The target is the RNA-binding protein PAB1135 from Pyrococcus abyssi.

Target sequence: MAGKLQAHNIRIRTFIHATEDPEKVLEALETLFPEEISPKDVEFEVIETEGYFGNPILVVDAEIKHSRNIRKFLENLRGLLSKEDRKYLWEHAEEKVDETGTFYIRFDKQKAYLGEVKVSEGEDVIHVRIKVKAFPMKKEAVVKAVREWLEGED

Starting binder: PSEEAEEIMRKAREGGRRIIIFILEILMKKAEEMRRRGLTKEEDEQLQYIDETIAVLLKSLAEKQ

The two are predicted to dock like this:
Amino acid sequence: MAGKLQAHNIRIRTFIHATEDPEKVLEALETLFPEEISPKDVEFEVIETEGYFGNPILVVDAEIKHSRNIRKFLENLRGLLSKEDRKYLWEHAEEKVDETGTFYIRFDKQKAYLGEVKVSEGEDVIHVRIKVKAFPMKKEAVVKAVREWLEGED
Amino acid sequence: PSEEAEEIMRKAREGGRRIIIFILEILMKKAEEMRRRGLTKEEDEQLQYIDETIAVLLKSLAEKQ
């Protein structure tokens, strides 16, 4: 269907640093999820790691694999993107798609806590990785599919 | 997980905060698993941080009810 993006999976990642309020970080993550996706249908994982100075960090991973929920997530996400961010992602789509067909978006974590979805190139972000389905499975076709999705209407 | 913690989470779940509760449950299970298997020094520090995170989340949820 025109303007719809198909994907094999969607992976969302963010970090809880020792200096942060974990509730705020998890609220930021919640901003990206539509109510129509039950948490039990999302593969959540928490990974312990360390920062540069050995300080503890929790990595929060979420993976969506079921096609119905992938569609709901992508339709909701597109609706949350401002026209400015859609234009930005469209202009930079080639550099944000890798050779495996994964489309990468980063969102401002602090604004997400406040309920605003805003694309960010900073370091304090929520990472979204979309393994795009395209035919043929080549970067050019993936970039085209991403651009058509960004141009689409709800 | 104590009876008090379970009640806090039950009330929060009724309030629609399902992702936070789901992550909290994962953290609680992880902490119990780490205690059961025995720990290195590095894992002791990780467990302490997980326990602190659990406590902060439970307190925040209780305060908003």

None of these binders has been made or measured; all structures and outcomes are computed predictions.

## Mutant 1: K64R

Binder K64, on helix 3, forms a salt bridge with target E23. What does K64R do?

Prediction: The edit is computed to be neutral, and the running best stands. Arginine pairs with target E23 and E27, while binder I20 loses contact with E27, perhaps an even trade.

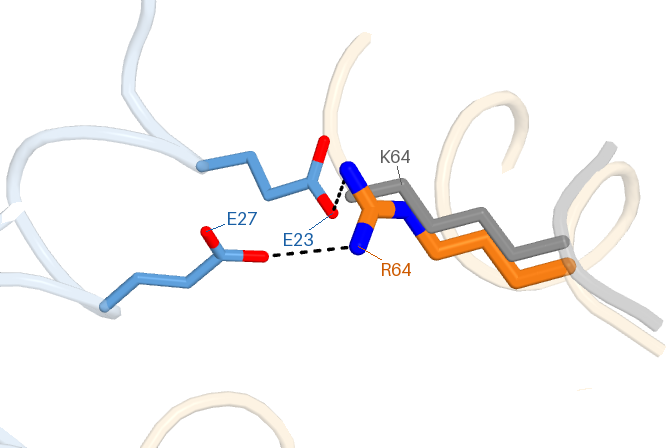
K64R beside target E23 and E27, with the old side chain gray, the new one orange and target residues blue. Here and below, any dashes link polar atoms that lie close in one sampled model; the discussion ignores those that don't recur across predictions.

## Mutant 2: Q46K+V56I+L57M+K64Y

Along helix 3, binder Q46 touches target E48, V56 touches P22, L57 covers P22, E23 and L26, and K64 pairs with E23. How does replacing all four fare?

Prediction: The mutant scores below the running best and is dropped. Binder K46 gains a salt bridge to target E48, but M57 and Y64 leave target E23, and binder K30 loses its hydrogen bond to the target V46 backbone. The losses may outweigh the gain.

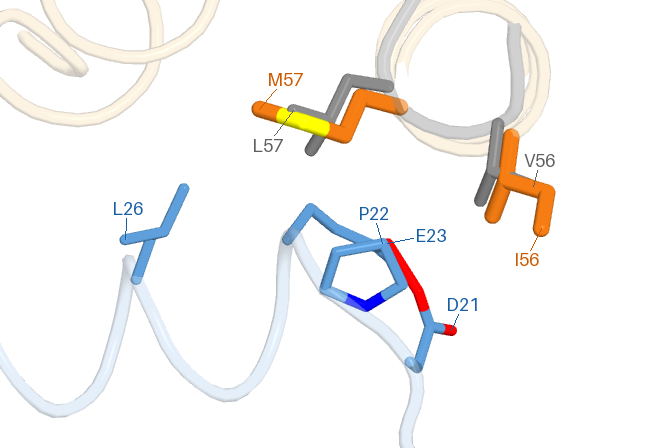
L57M and V56I with target D21, P22, E23 and L26.

## Mutant 3: R17Y+I20A+I26W

Binder loop residue R17 pairs with target E23 and E27. On helix 2, I20 touches target L26 and E27, and I26 touches target F44 and V46. What follows from two aromatics and an alanine?

Prediction: The combination is predicted to be very damaging and is discarded. Position 17 loses its salt bridges, A20 reaches only target L26, and W26 trades target F44 for E45. Poorer hydrophobic fit may contribute, though no edit is isolated.

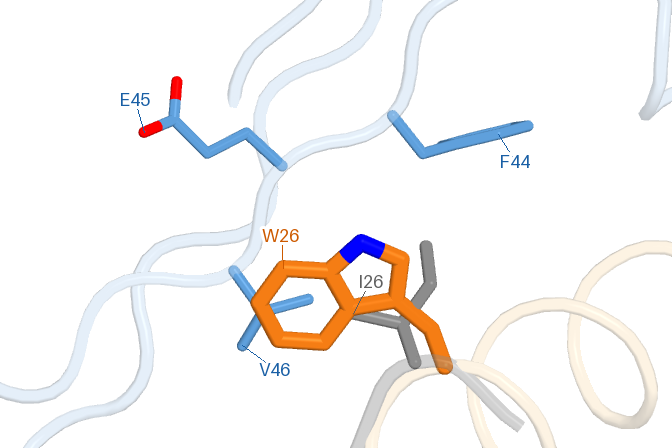
I26W with target F44, E45 and V46.

## Mutant 4: I19R+I50L+S60H

Binder I19, on helix 2, sits among target E30, F33, P39 and F44. On helix 3, I50 touches target E48 and S60 hydrogen-bonds to target E23. What happens when all three change?

Prediction: This mutant is predicted to bind far worse and is set aside. It cannot be placed reliably on the target, so its contacts are unknown. A charge in I19's largely hydrophobic site is a plausible cause.

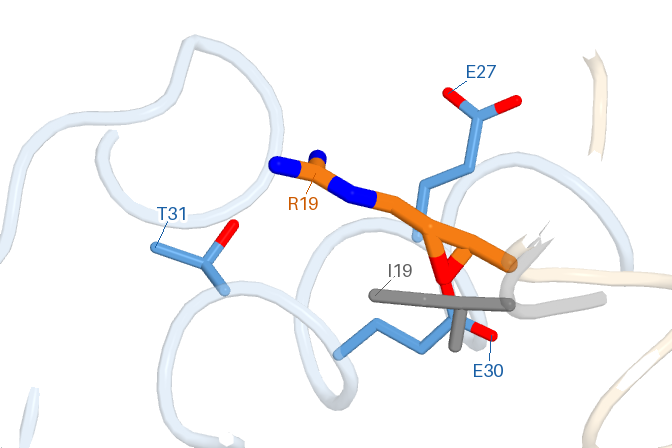
I19R with target E27, E30 and T31, the old binder overlaid on the new pose.

## Mutant 5: F22Y

Binder F22, on helix 2, lies against target P39, K40 and F44. Does adding a hydroxyl matter?

Prediction: F22Y is computed to be slightly favorable and becomes the running best. The ring keeps the same neighbors, while binder R17 loses its salt bridges, so the contacts do not explain the gain.

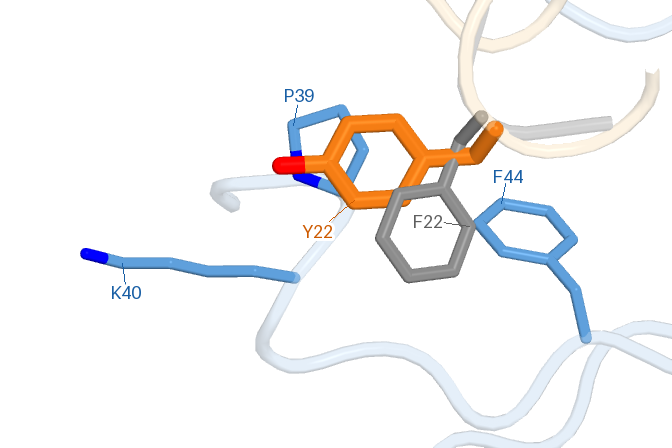
F22Y against target P39, K40 and F44.

## Mutant 6: Y22E+K29E+E43S+S60A

Binder Y22 touches target P39, K40 and F44, and S60 hydrogen-bonds to target E23. Binder K29 and E43 make no lasting contact. Where does this mutant land?

Prediction: It scores about level with the running best and is not kept. Binder E22 still touches target P39 and F44 and forms a salt bridge with K40, possibly compensating for the lost ring. Binder A60 meets target E23 without a hydrogen bond.

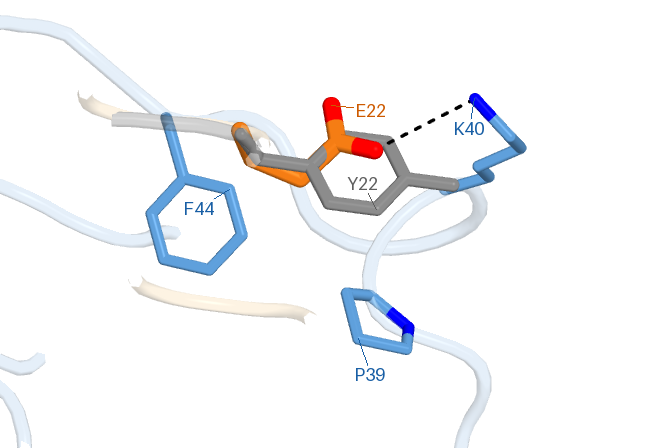
Y22E with target P39, K40 and F44.

## Mutant 7: I20T

Binder I20 now rests on target L26. How does a smaller, polar side chain compare?

Prediction: I20T is predicted to be harmless but no improvement, so isoleucine stays. Threonine keeps that contact and hydrogen-bonds to target E30, which loses its salt bridge to binder R18. These changes may cancel.

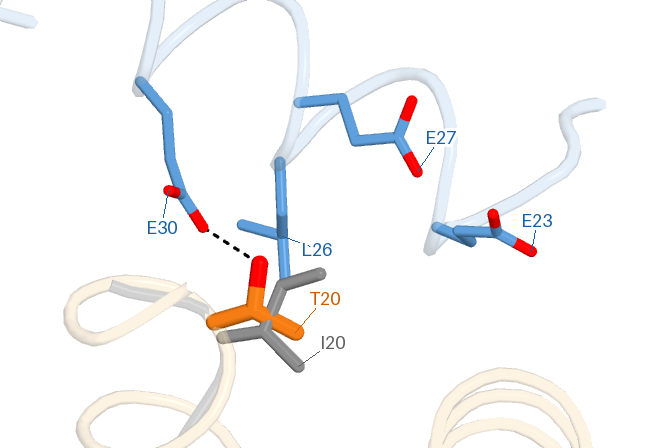
I20T with target E23, L26, E27 and E30.

## Mutant 8: R17D

In the running best, binder R17 touches only target P39. What does reversing its charge do?

Prediction: R17D is predicted to be advantageous and is carried forward. Aspartate keeps that contact and hydrogen-bonds to target S38, while binder I19 also reaches target P39. A short hydrogen-bond acceptor may suit this target loop.

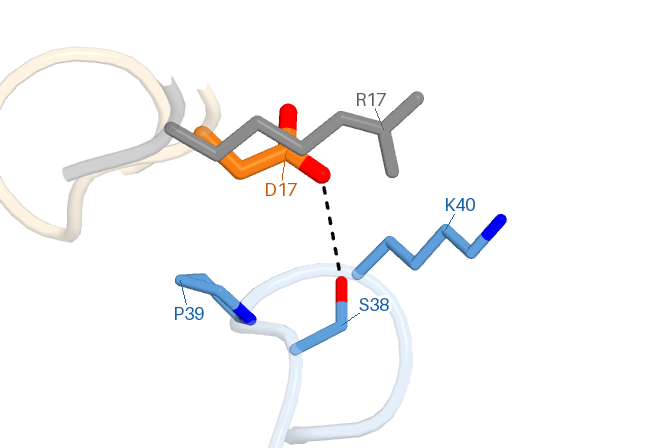
R17D beside target S38, P39 and K40.

## Mutant 9: D17Y+K30N+E42H

Binder D17 hydrogen-bonds to target S38. K30, on helix 2, bonds to the target V46 backbone and pairs with E48, while binder loop residue E42 faces the like charge of target E50. How do these edits add up?

Prediction: Together they are computed to be unfavorable, and none is kept. Binder H42 hydrogen-bonds to target E50, but Y17 loses target S38. Binder N30 keeps the backbone bond yet exchanges the salt bridge for a hydrogen bond, possibly a weaker link.

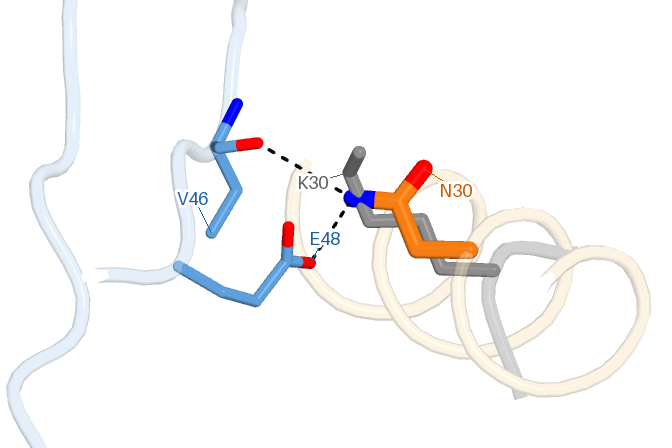
K30N with target V46 and E48.

## Mutant 10: D17R+E42K+A55E+V56T

Binder D17 contacts target S38 and P39, and E42 lies near target E50. On helix 3, V56 touches target P22, while A55 has no steady partner. What comes of rearranging the charges and adding threonine?

Prediction: The mutant is predicted to bind worse, leaving the running best unchanged. Salt bridges form to target E23, E27 and E50, but the S38 bond disappears and binder I19 leaves target L29 and P39. Exposed charge pairs may not repay lost packing.

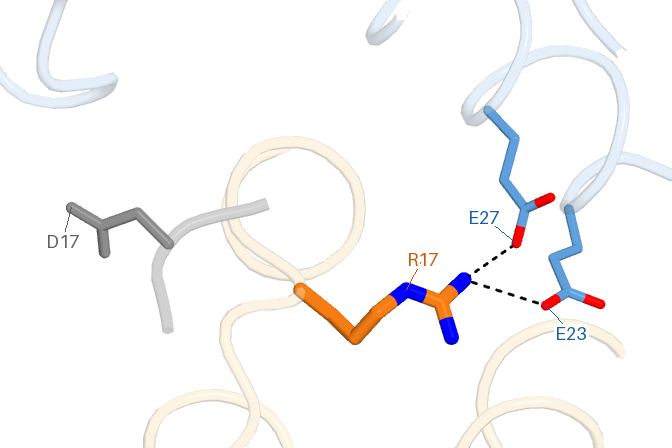
D17R with target E23 and E27, the old binder overlaid on the new pose.

## Mutant 11: D17H+I20V+L57V

Binder D17 contacts target S38 and P39, I20 touches target L26, and L57 covers target P22, E23 and L26. What do a histidine and two valines bring?

Prediction: The mutant scores above the running best and replaces it. Binder H17 hydrogen-bonds to target E27, and the backbones of binder R18 and V20 bond to target E30, although V57 loses target L26. Smaller side chains may let helix 2 settle more snugly, but the credit belongs to the set.

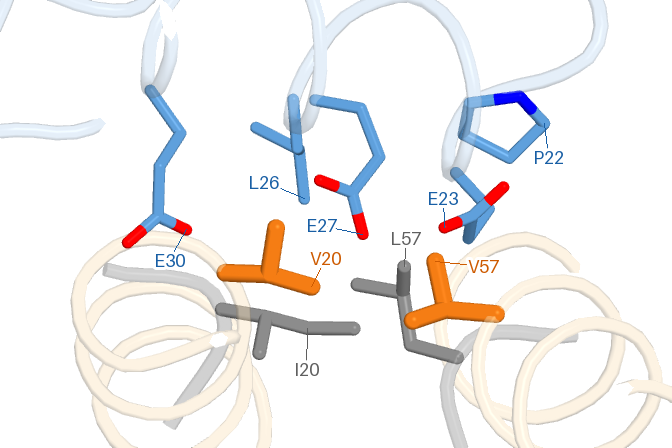
L57V and I20V with target P22, E23, L26, E27 and E30.

## Mutant 12: I50H

Binder I50 leans on target E48. How does a polar ring fare here?

Prediction: I50H is predicted to be harmful and is dropped. Histidine only grazes target E48 and L58, and binder K30 loses its salt bridge to E48. Isoleucine may help position that glutamate.

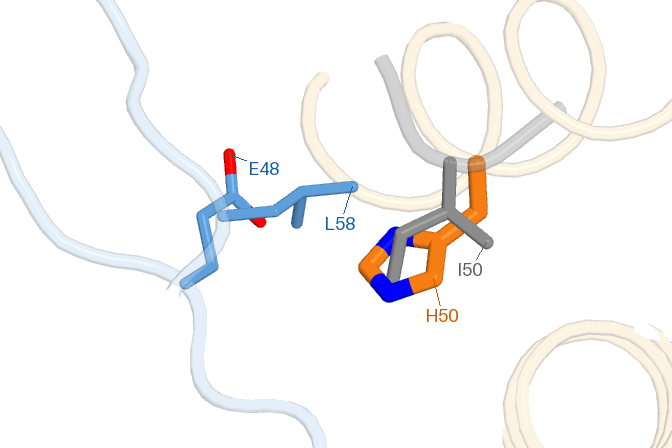
I50H with target E48 and L58.

## Mutant 13: Y22F+E45P+Y49F+S60A

Binder Y22 touches target P39, K40 and F44. On helix 3, E45 has no steady partner, S60 touches target E23, and Y49 lies against target A18 and P56 to L58, hydrogen-bonding to the I16 and A18 backbone. What follows from removing three hydroxyls and adding proline?

Prediction: The set is predicted to be slightly helpful and is kept. Binder F49 gives up the hydrogen bonds but adds packing against target I16 and H17, and P45 brushes target P56. Binder F22 and A60 keep their neighbors. Broader packing may explain the small gain.

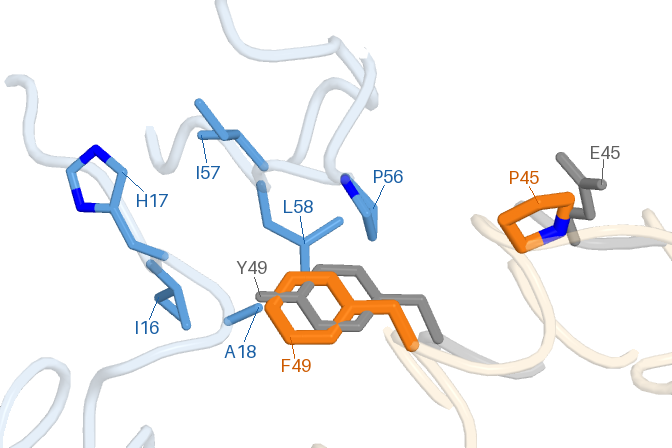
Y49F and E45P with target I16, H17, A18, P56, I57 and L58.

## Mutant 14: I23W

Binder I23, on helix 2, sits among target L26, F44 and V60. What does a larger hydrophobic side chain do?

Prediction: I23W scores far below the running best and is rejected. Tryptophan extends to target L29, E45, V46, D61 and A62, but binder K30 loses its bonds to target V46 and E48. The bulky ring probably displaces helix 2.

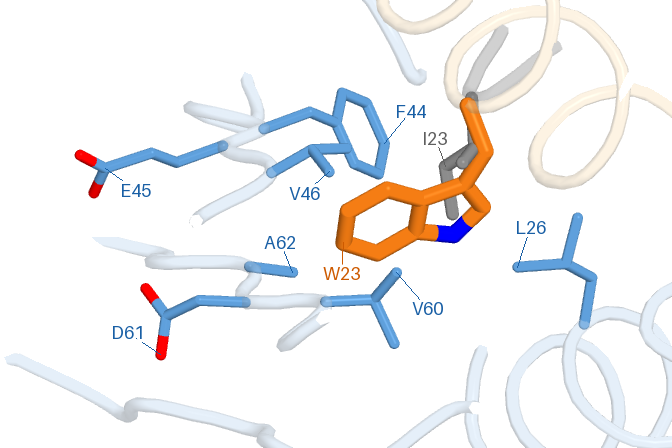
I23W with target L26, F44, E45, V46, V60, D61 and A62.

## What the target wants

The overall best is mutant 13, which carries R17H+I20V+E45P+Y49F+L57V+S60A and is predicted to bind far better than the start.

Its sequence: PSEEAEEIMRKAREGGHRIVIFILEILMKKAEEMRRRGLTKEEDPQLQFIDETIAVVLKALAEKQ

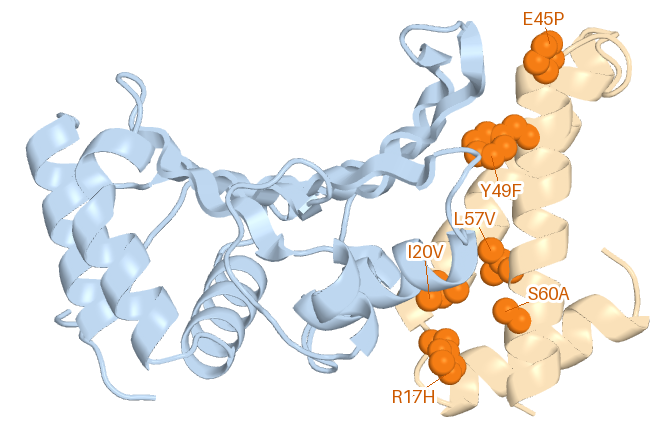
The final complex, with the target pale blue, the binder pale orange and side chains that differ from the start as orange spheres.

The predictions favor a hydrophobic helix 2 face, with binder I19, F22, I23 and I26 covering target L26, F33, P39, F44, V46 and V60. On helix 3, they favor an aromatic at 49 against target P56 to L58 and isoleucine at 50, with binder K30 holding target V46 and E48 nearby. Valines at binder 20 and 57 do well alongside a hydrogen-bonding histidine at 17, while positions 22, 60 and 64 allow some variety.

They disfavor tryptophan at binder 23, histidine at 50 and, less certainly, charge at 19. Extra salt bridges appear to matter less than side chains that fit.